Design review of a minibinder against a fibronectin type-III domain-containing protein

The target was a fibronectin type-III domain-containing protein from unclassified Acidobacteriota.

Target sequence, possibly one domain of the protein: MSTTKQHPIKAVLDLRKLTAEVVLSTSTHIFTEIYNNPNFTPPQAPAAPVDQATLKSANDALASAIGAAVDGGKKAIAQKKAQREVVVKLLTQLAHYAEANCKDDMTIFVSSGFTAKSSIRNTTPPVSESIKKIAPGPDSGQILLSLMNYPGAASYEIRWAPVGDGGVPGAWTSQAIGKIIKSPTTISGLRPGTTYAFQARAVKKAGGYSDWGDSVTRMVV

Starting binder sequence: DALLRAAERAERARTLADMERFYRELRRAADEYDRRRPGPYSRKLQSIVDLQGKFVEAARAQSRDGRLTEGAEINLQVFRAVARKMRERLRR

Structure prediction before any mutation:
Amino acid sequence: MSTTKQHPIKAVLDLRKLTAEVVLSTSTHIFTEIYNNPNFTPPQAPAAPVDQATLKSANDALASAIGAAVDGGKKAIAQKKAQREVVVKLLTQLAHYAEANCKDDMTIFVSSGFTAKSSIRNTTPPVSESIKKIAPGPDSGQILLSLMNYPGAASYEIRWAPVGDGGVPGAWTSQAIGKIIKSPTTISGLRPGTTYAFQARAVKKAGGYSDWGDSVTRMVV
Amino acid sequence: DALLRAAERAERARTLADMERFYRELRRAADEYDRRRPGPYSRKLQSIVDLQGKFVEAARAQSRDGRLTEGAEINLQVFRAVARKMRERLRR
Repeated sequence: MSTTKQHPIKAVLDLRKLTAEVVLSTSTHIFTEIYNNPNFTPPQAPAAPVDQATLKSANDALASAIGAAVDGGKKAIAQKKAQREVVVKLLTQLAHYAEANCKDDMTIFVSSGFTAKSSIRNTTPPVSESIKKIAPGPDSGQILLSLMNYPGAASYEIRWAPVGDGGVPGAWTSQAIGKIIKSPTTISGLRPGTTYAFQARAVKKAGGYSDWGDSVTRMVV
Repeated sequence: DALLRAAERAERARTLADMERFYRELRRAADEYDRRRPGPYSRKLQSIVDLQGKFVEAARAQSRDGRLTEGAEINLQVFRAVARKMRERLRR
């Protein structure tokens, strides 16, 4: 007889560190996946502790608060933060429900829309201080750029330039990256066969910018 | 000017296809704006367009047969609300 798992499936739950925008996108994904899901419907599982209408209402309130806060303003930002906390509380309840009712089956667990914690970390060293990884994109002329976290960043910028003979960068093109850098950024429209230099920097919450990091060069395919 | 017009169009998005098309227009216009007027104001506009891109991706991931599900329609609502705020900012 097989034994129970030594490491029960657990959701990634560090939601308090996420922006309201990421919390909302996470919550809408879970809303889409967990409700009307045979894995999480009686008799396969008890009814979810947060009903569909409740999560929808909280998501709507958070979405409204996000839109209102785009221009800044202390009142609007405070309301966005408050609505983010409401959604985080509901998602935490749903995450624990999914953990308890996935029957230690990863396929069942991921069908909830939550991400499972990994017991294995990626230990590949970053390619520079500011850039964790650089890879070709799925299409010709694309680069996938993963950024190193900068403590205290409000957002990030990347820039790139073609590098000609002699290694001198030409004109820089830049792109703003939001605060969320878990997924790679796609840079498109680059010329295949041309080598580019890539750099990143942080926009600090305290104001100002970090220095541009060391260039990473790569020929685009 | 081009960015203001792109924001006005994005505010009227009704479908996932609208979101995708208007986001591309917003990105192009914001990049052009930054080339002409680099600085903190332009970086704020860039960050707003980045936010809109995230909601396009969320909406696409949560769509069925190219159509938004009920839960994913909120991504459209935020996309439009953010576009409205950008339009208002650009008119100041």

All structures and binding effects described here are model predictions, and none was measured in an experiment.

When introduced into the starting binder, Q77L impaired predicted binding. Gln77, on the binder's fourth helix, had only grazed the target's Asp60, and with leucine the complex could not be modelled reliably. A nonpolar side chain may be a poor neighbor for a carboxylate, though so faint a contact explains little. The starting design remained the baseline.

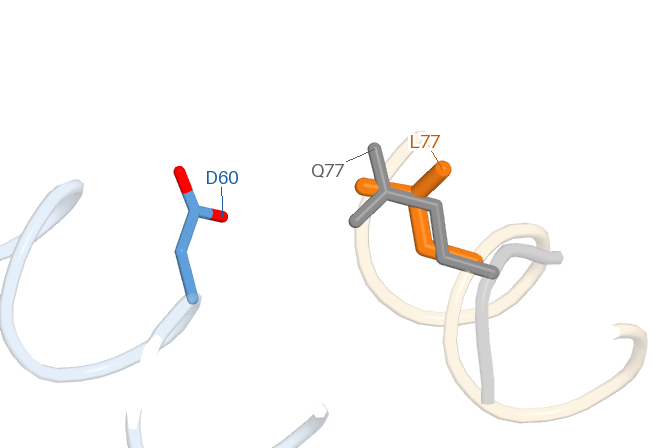
Q77L is shown near the target's Asp60, with the old side chain in gray, the new one in orange and target residues in blue. Only one of the repeated predictions is pictured each time, with dashes for its possible hydrogen bonds; the text goes by what most predictions agree on, which may be fewer bonds.

In silico, Q62E and G66A together raised affinity for the target. Gln62, on the binder's third helix, had hydrogen bonded to the target's Thr28 and rested against Thr28 and His29, whereas glutamate both bonded to and leaned on His29. Binder position 66, in a loop, made no consistent contact as glycine or alanine. The pose shifted, bringing the binder's Glu20 against the target's Met219, and its Tyr23 against Met219 and Val221. The gain could not be assigned to either substitution alone, and both entered the baseline.

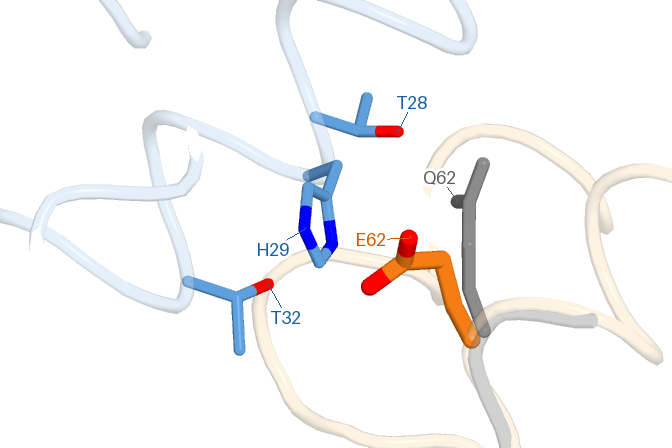
Q62E is shown with the target's Thr28, His29 and Thr32, the old binder laid onto the new pose.

The next candidate carried E62I, which greatly diminished predicted binding. Isoleucine still touched the target's His29 but could not hydrogen bond to it. The binder's Glu20 also left the target's Met219, and its Glu57 left Pro136 and Val221. This suggested that position 62 needed a polar tip as well as bulk. Glutamate was retained.

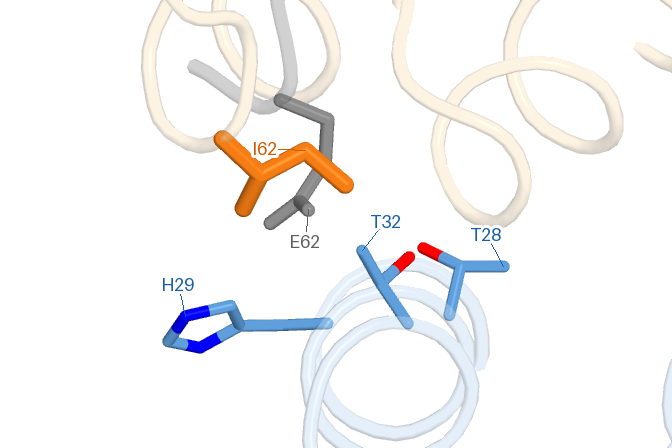
E62I is shown with the target's Thr28, His29 and Thr32.

With Y23S in place, the baseline was predicted to be the better binder. Tyr23, on the binder's second helix, had laid its ring against the target's Met219 and Val221, and serine reached neither. The binder's Glu20 and Arg24 lost Met219 too, and its Arg27 lost the target's Pro192. In this pose the ring probably supported a patch of nonpolar contact that a small polar residue could not maintain. Tyr23 stayed.

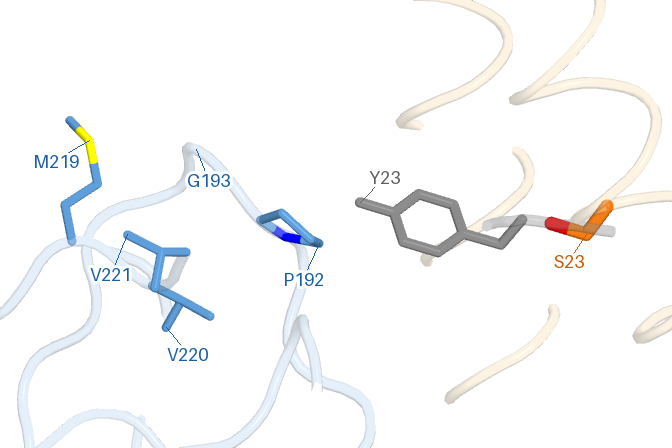
Y23S is shown with the target's Pro192, Gly193, Met219, Val220 and Val221.

For the N75L candidate, the computed strength of binding grew sharply. Asn75, on the binder's fourth helix, had just brushed the target's Thr28, while leucine settled against both Leu24 and Thr28. A leucine side chain and a threonine methyl group offer nonpolar surface, which the new residue could presumably cover without the cost of burying an amide. The pose shifted again, and the binder's Glu20 and Tyr23 gave up their contacts with the target's Met219 and Val221, so that patch was evidently dispensable in the new arrangement. N75L joined the baseline.

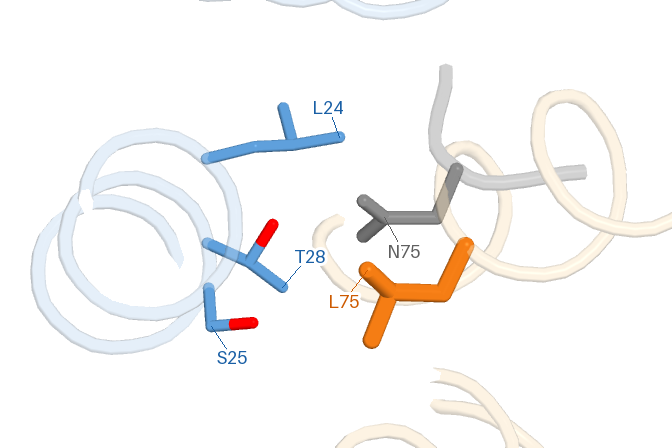
N75L is shown with the target's Leu24, Ser25 and Thr28.

F55L made predicted binding weaker. Phe55, on the binder's third helix, had spanned the target's Glu21 and Ile66, and leucine held no consistent contact with the target. Both side chains are hydrophobic, so the difference probably lay in the reach and breadth of the ring. Phenylalanine was kept.

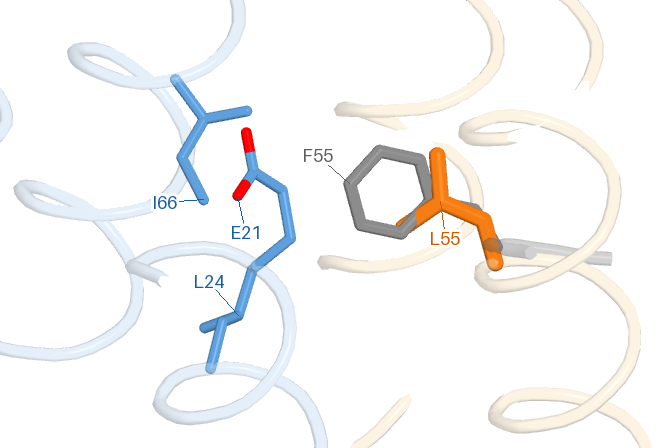
F55L is shown with the target's Glu21, Leu24 and Ile66.

Introduced together, E20P and A81Y severely impaired modelled binding. Binder position 20 had no lasting target contact before or after. Ala81, on the fourth helix, had lain at the edge of contact with the target's Gly67, and tyrosine pressed against Ala63 and Ser64. The binder's Leu68 gained the target's Thr32, but its Leu75 lost Leu24. Proline may have disturbed the second helix, or the large ring may have levered the fourth out of position. The two effects could not be separated, and neither substitution was kept.

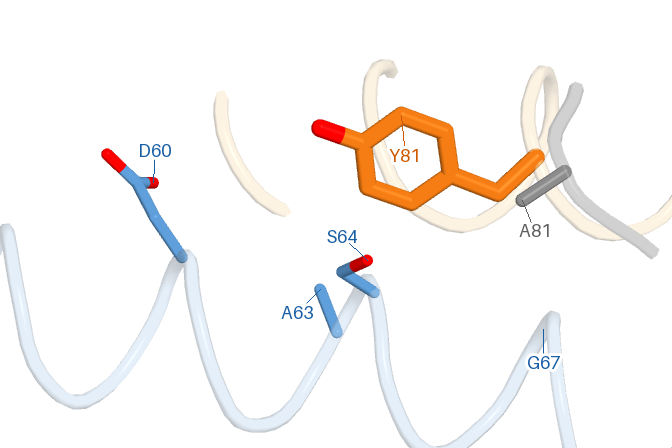
A81Y is shown with the target's Asp60, Ala63, Ser64 and Gly67.

In silico, the pair R24P and A72R lowered affinity drastically. The binder's Arg24 had made no regular contact, its Ala72 had only skimmed the target's Thr28, and the candidate yielded no trustworthy complex. Proline lacks the backbone hydrogen that a helix relies on, and arginine may have been too large for the space beside Thr28. Either could have been responsible, and both were dropped.

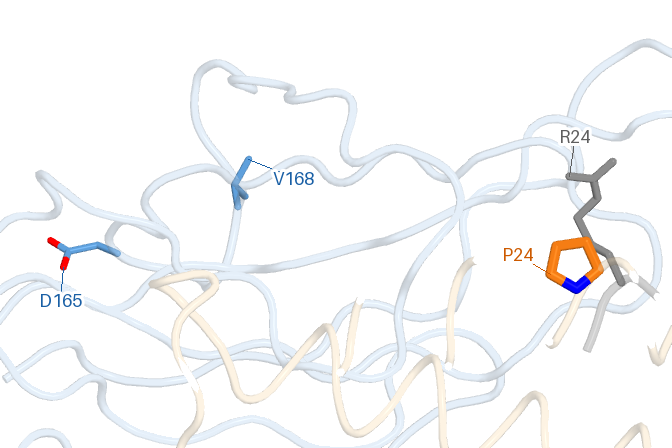
R24P is shown with the target's Asp165 and Val168.

V78F was examined next, and predicted binding was greatly diminished by it. Val78, on the binder's fourth helix, had nestled against the target's Ala63 and Ile66. With phenylalanine, the binder could no longer be placed with confidence. The likely reason was crowding, since a ring needs far more room than valine where helices meet closely. Val78 remained.

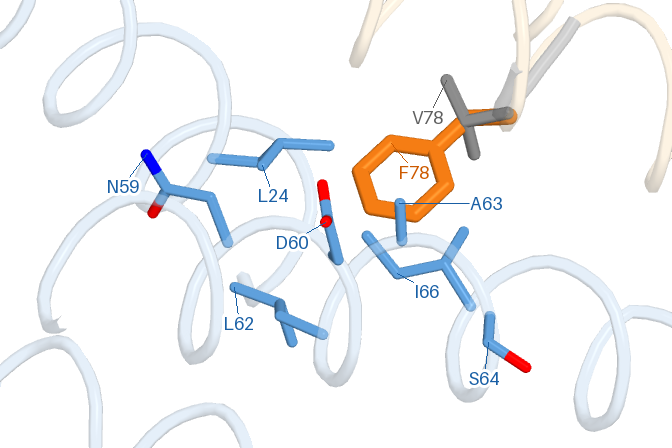
V78F is shown with the target's Leu24, Asn59, Asp60, Leu62, Ala63, Ser64 and Ile66, the variant laid onto the earlier design's pose.

With G71V, the baseline was expected to be by far the better binder. The binder's Gly71, on the fourth helix, had made only glancing contact with the target's Thr28 and Phe31, and valine left the binding geometry unresolved. Glycine probably allowed a close approach that a branched side chain blocked, so sparse contact here need not have meant spare room. Glycine was retained.

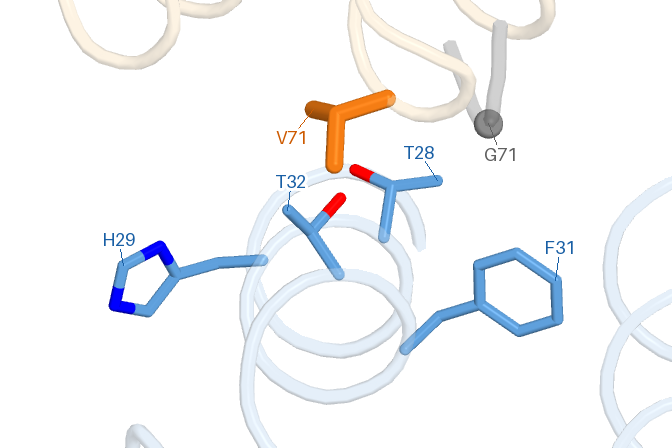
G71V is shown with the target's Thr28, His29, Phe31 and Thr32.

For the R89N candidate, the predicted strength of binding persisted. Arg89, near the end of the binder's fourth helix, had formed a salt bridge with the target's Asp71, and asparagine replaced it with a hydrogen bond. At this edge of the interface, a neutral polar partner apparently served about as well as a charged one. With nothing gained, the baseline kept arginine.

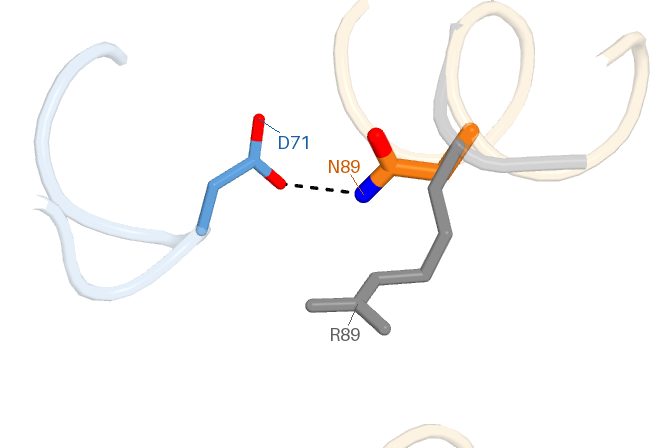
R89N is shown with the target's Asp71.

E62Q, a return to the starting residue, made predicted binding stronger. The binder's Glu62 had rested against the target's Thr28 and His29 and hydrogen bonded to His29, but it also sat near the like charge of Glu33. Glutamine kept the packing and hydrogen bonded to Thr28 and to the backbone of Ser25 and His29. Its amide probably helped by removing the repulsion and by donating hydrogen bonds, which a carboxylate cannot do. This hinted that G66A had driven the earlier paired gain, although the pose had changed in between. Gln62 entered the baseline alongside Ala66 and Leu75.

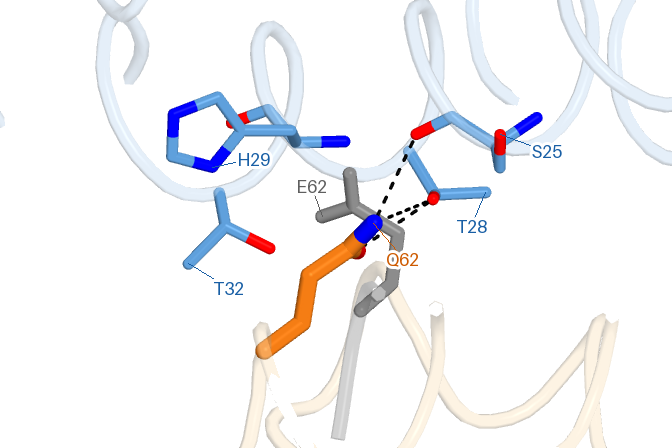
E62Q is shown with the target's Ser25, Thr28, His29 and Thr32.

When introduced into this baseline, I74H impaired predicted binding. Ile74, on the binder's fourth helix, had lain against the target's Asp60 and Ala63. Histidine left Ala63, touched Thr28, Lys56, Asn59 and Asp60, and hydrogen bonded to Asp60 and the Lys56 backbone, while the binder's Val78 gained the target's Leu24. The added contacts did not explain the decline, though burying a polar ring may have cost more than its bonds repaid. Isoleucine stayed.

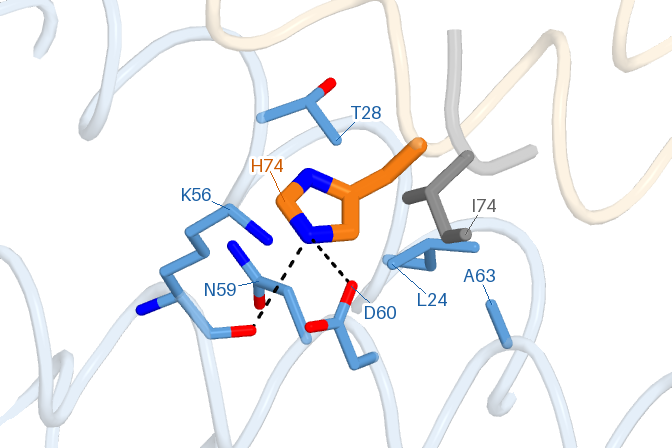
I74H is shown with the target's Leu24, Thr28, Lys56, Asn59, Asp60 and Ala63.

In silico, K44E left affinity essentially unaltered. Lys44, on the binder's third helix, had hydrogen bonded to the backbone of the target's Val70. Glutamate made no lasting contact, but the binder's Lys85 picked up a salt bridge with the target's Asp71. Either the original bond contributed little or the new pairing offset its loss. The baseline was unchanged.

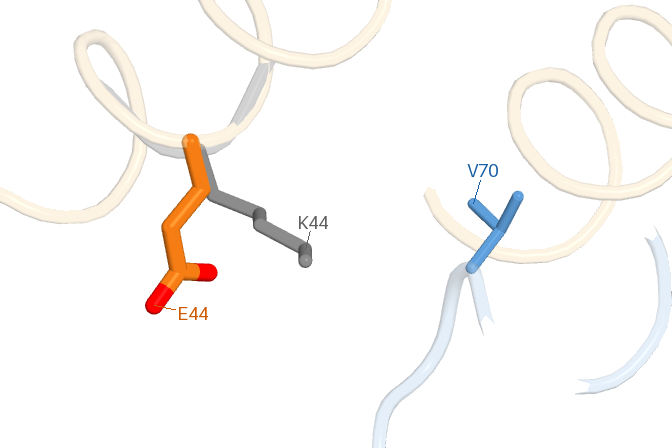
K44E is shown with the target's Val70.

Q62N was then examined, and modelled binding was diminished by it. Asparagine at binder position 62 still touched the target's Thr28, but exchanged the hydrogen bonds to Ser25, Thr28 and His29 for one to Thr32. As the pose shifted, the binder's Leu51, Ala58 and Lys85 gained the target's Ile66, Ser25 and Asp71, respectively, while its Phe55, Leu75 and Val78 lost Glu21, Thr28 and Ile66. An amide shorter by one carbon apparently could not reach the same partners with the neighboring packing intact. Glutamine was retained.

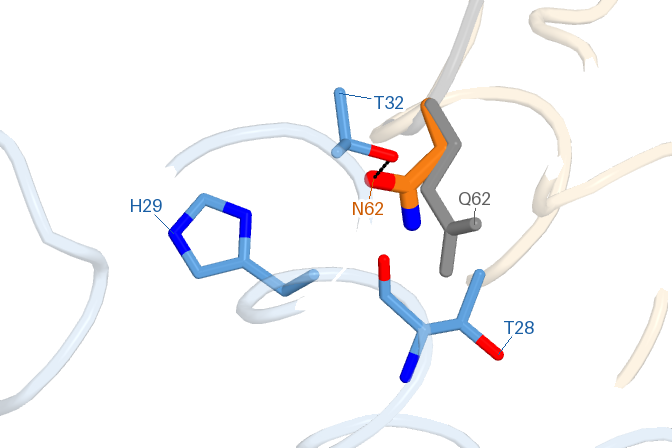
Q62N is shown with the target's Thr28, His29 and Thr32, the old binder laid onto the new pose.

With R24K, the candidate was predicted to roughly match the baseline. Neither arginine nor lysine at this position on the binder's second helix engaged the target consistently. The exchange preserved both charge and compatibility with a helix, so there was probably little to disturb. Arg24 remained.

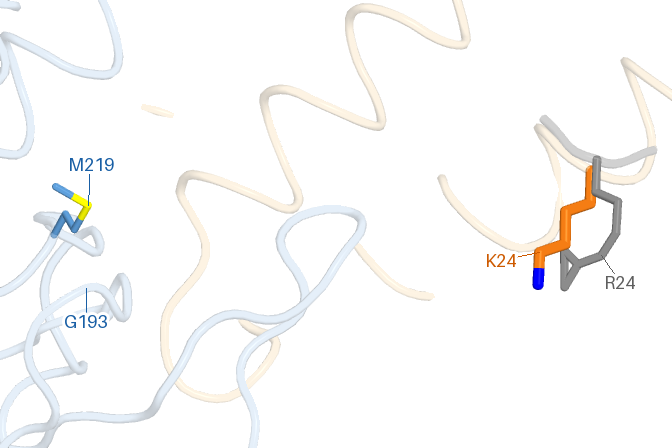
R24K is shown with the target's Gly193 and Met219.

For the L75Q candidate, the computed strength of binding shrank. Glutamine traded the contacts of the binder's Leu75 with the target's Leu24 and Thr28 for a hydrogen bond to Thr28. The binder's Ile74 moved from the target's Asp60 and Ala63 to Leu24, Thr28 and Asn59, and its Gln62 lost the bond to the His29 backbone. Both amides tried at position 75 had now fared worse than leucine, supporting a preference for a nonpolar side chain. Leu75 was kept.

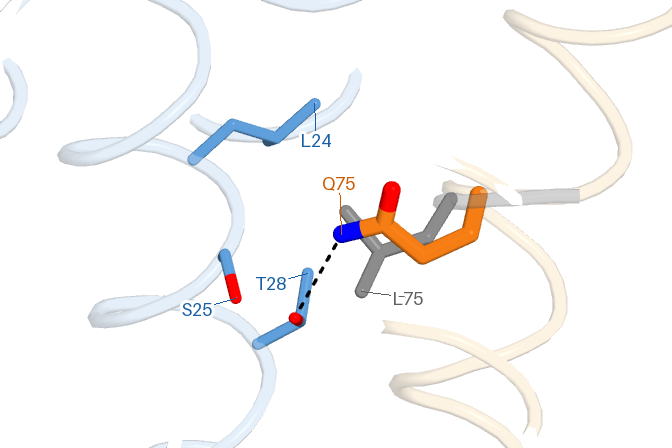
L75Q is shown with the target's Leu24, Ser25 and Thr28.

G53F made predicted binding little different. Position 53, on the binder's third helix, had no stable target contact as glycine or phenylalanine, although the pose shifted. Unlike Gly71, this glycine seemed to have room for a larger residue, but the ring found no partner. It was not adopted.

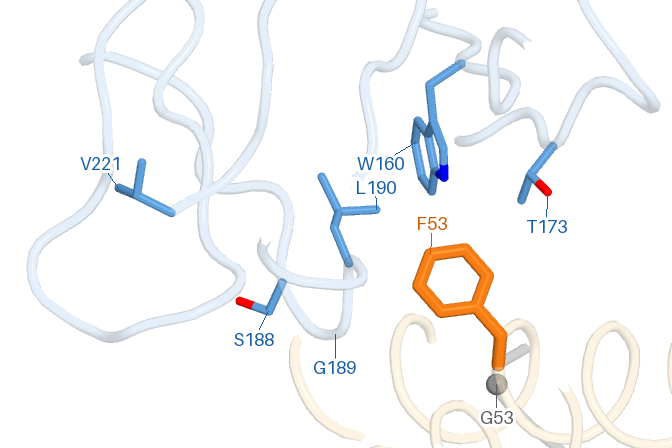
G53F is shown with the target's Trp160, Thr173, Ser188, Gly189, Leu190 and Val221.

The best design overall was the baseline established by E62Q, which differed from the start only by G66A and N75L. It was predicted to bind far better than the starting design, through a confidently modelled interface.

Final binder sequence: DALLRAAERAERARTLADMERFYRELRRAADEYDRRRPGPYSRKLQSIVDLQGKFVEAARAQSRDARLTEGAEILLQVFRAVARKMRERLRR

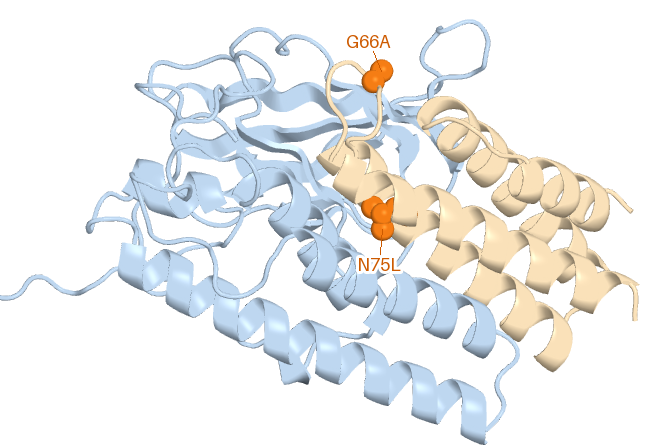
The whole final complex is shown with the target in pale blue, the binder in pale orange and the side chains that differ from the start as orange spheres.

The predictions favored a binder whose third and fourth helices covered the target's helical surface from Glu21 to Glu33 and from Asn59 to Val70. Most of that surface preferred nonpolar side chains of well-matched size: leucine at binder position 75 against the target's Leu24 and Thr28, phenylalanine at 55 against Glu21 and Ile66, isoleucine at 74 against Asp60 and Ala63, and a compact valine at 78 against Ala63 and Ile66. The key polar position was 62, where the length and neutral amide of glutamine suited the target's Ser25, Thr28 and His29. Glycine was favored at binder position 71, and Ala66 was carried along without a separate test.

At the edge near the target's Val70 and Asp71, binder positions 44 and 89 tolerated the changes tried. The binder's Ile48, Val82 and Lys85 against the target's Val70, Leu51 against Glu21, Thr69 against Thr32, and Arg64 paired with Glu33 completed the interface but were never varied. The predictions argued against added bulk at 71 or 78, leucine at 55 or 77, the polar replacements tried at 74 and 75, and an acidic, nonpolar or shorter residue at 62. More tentatively, because they were tested only in pairs, they also discouraged prolines in the second helix and large side chains at 72 and 81.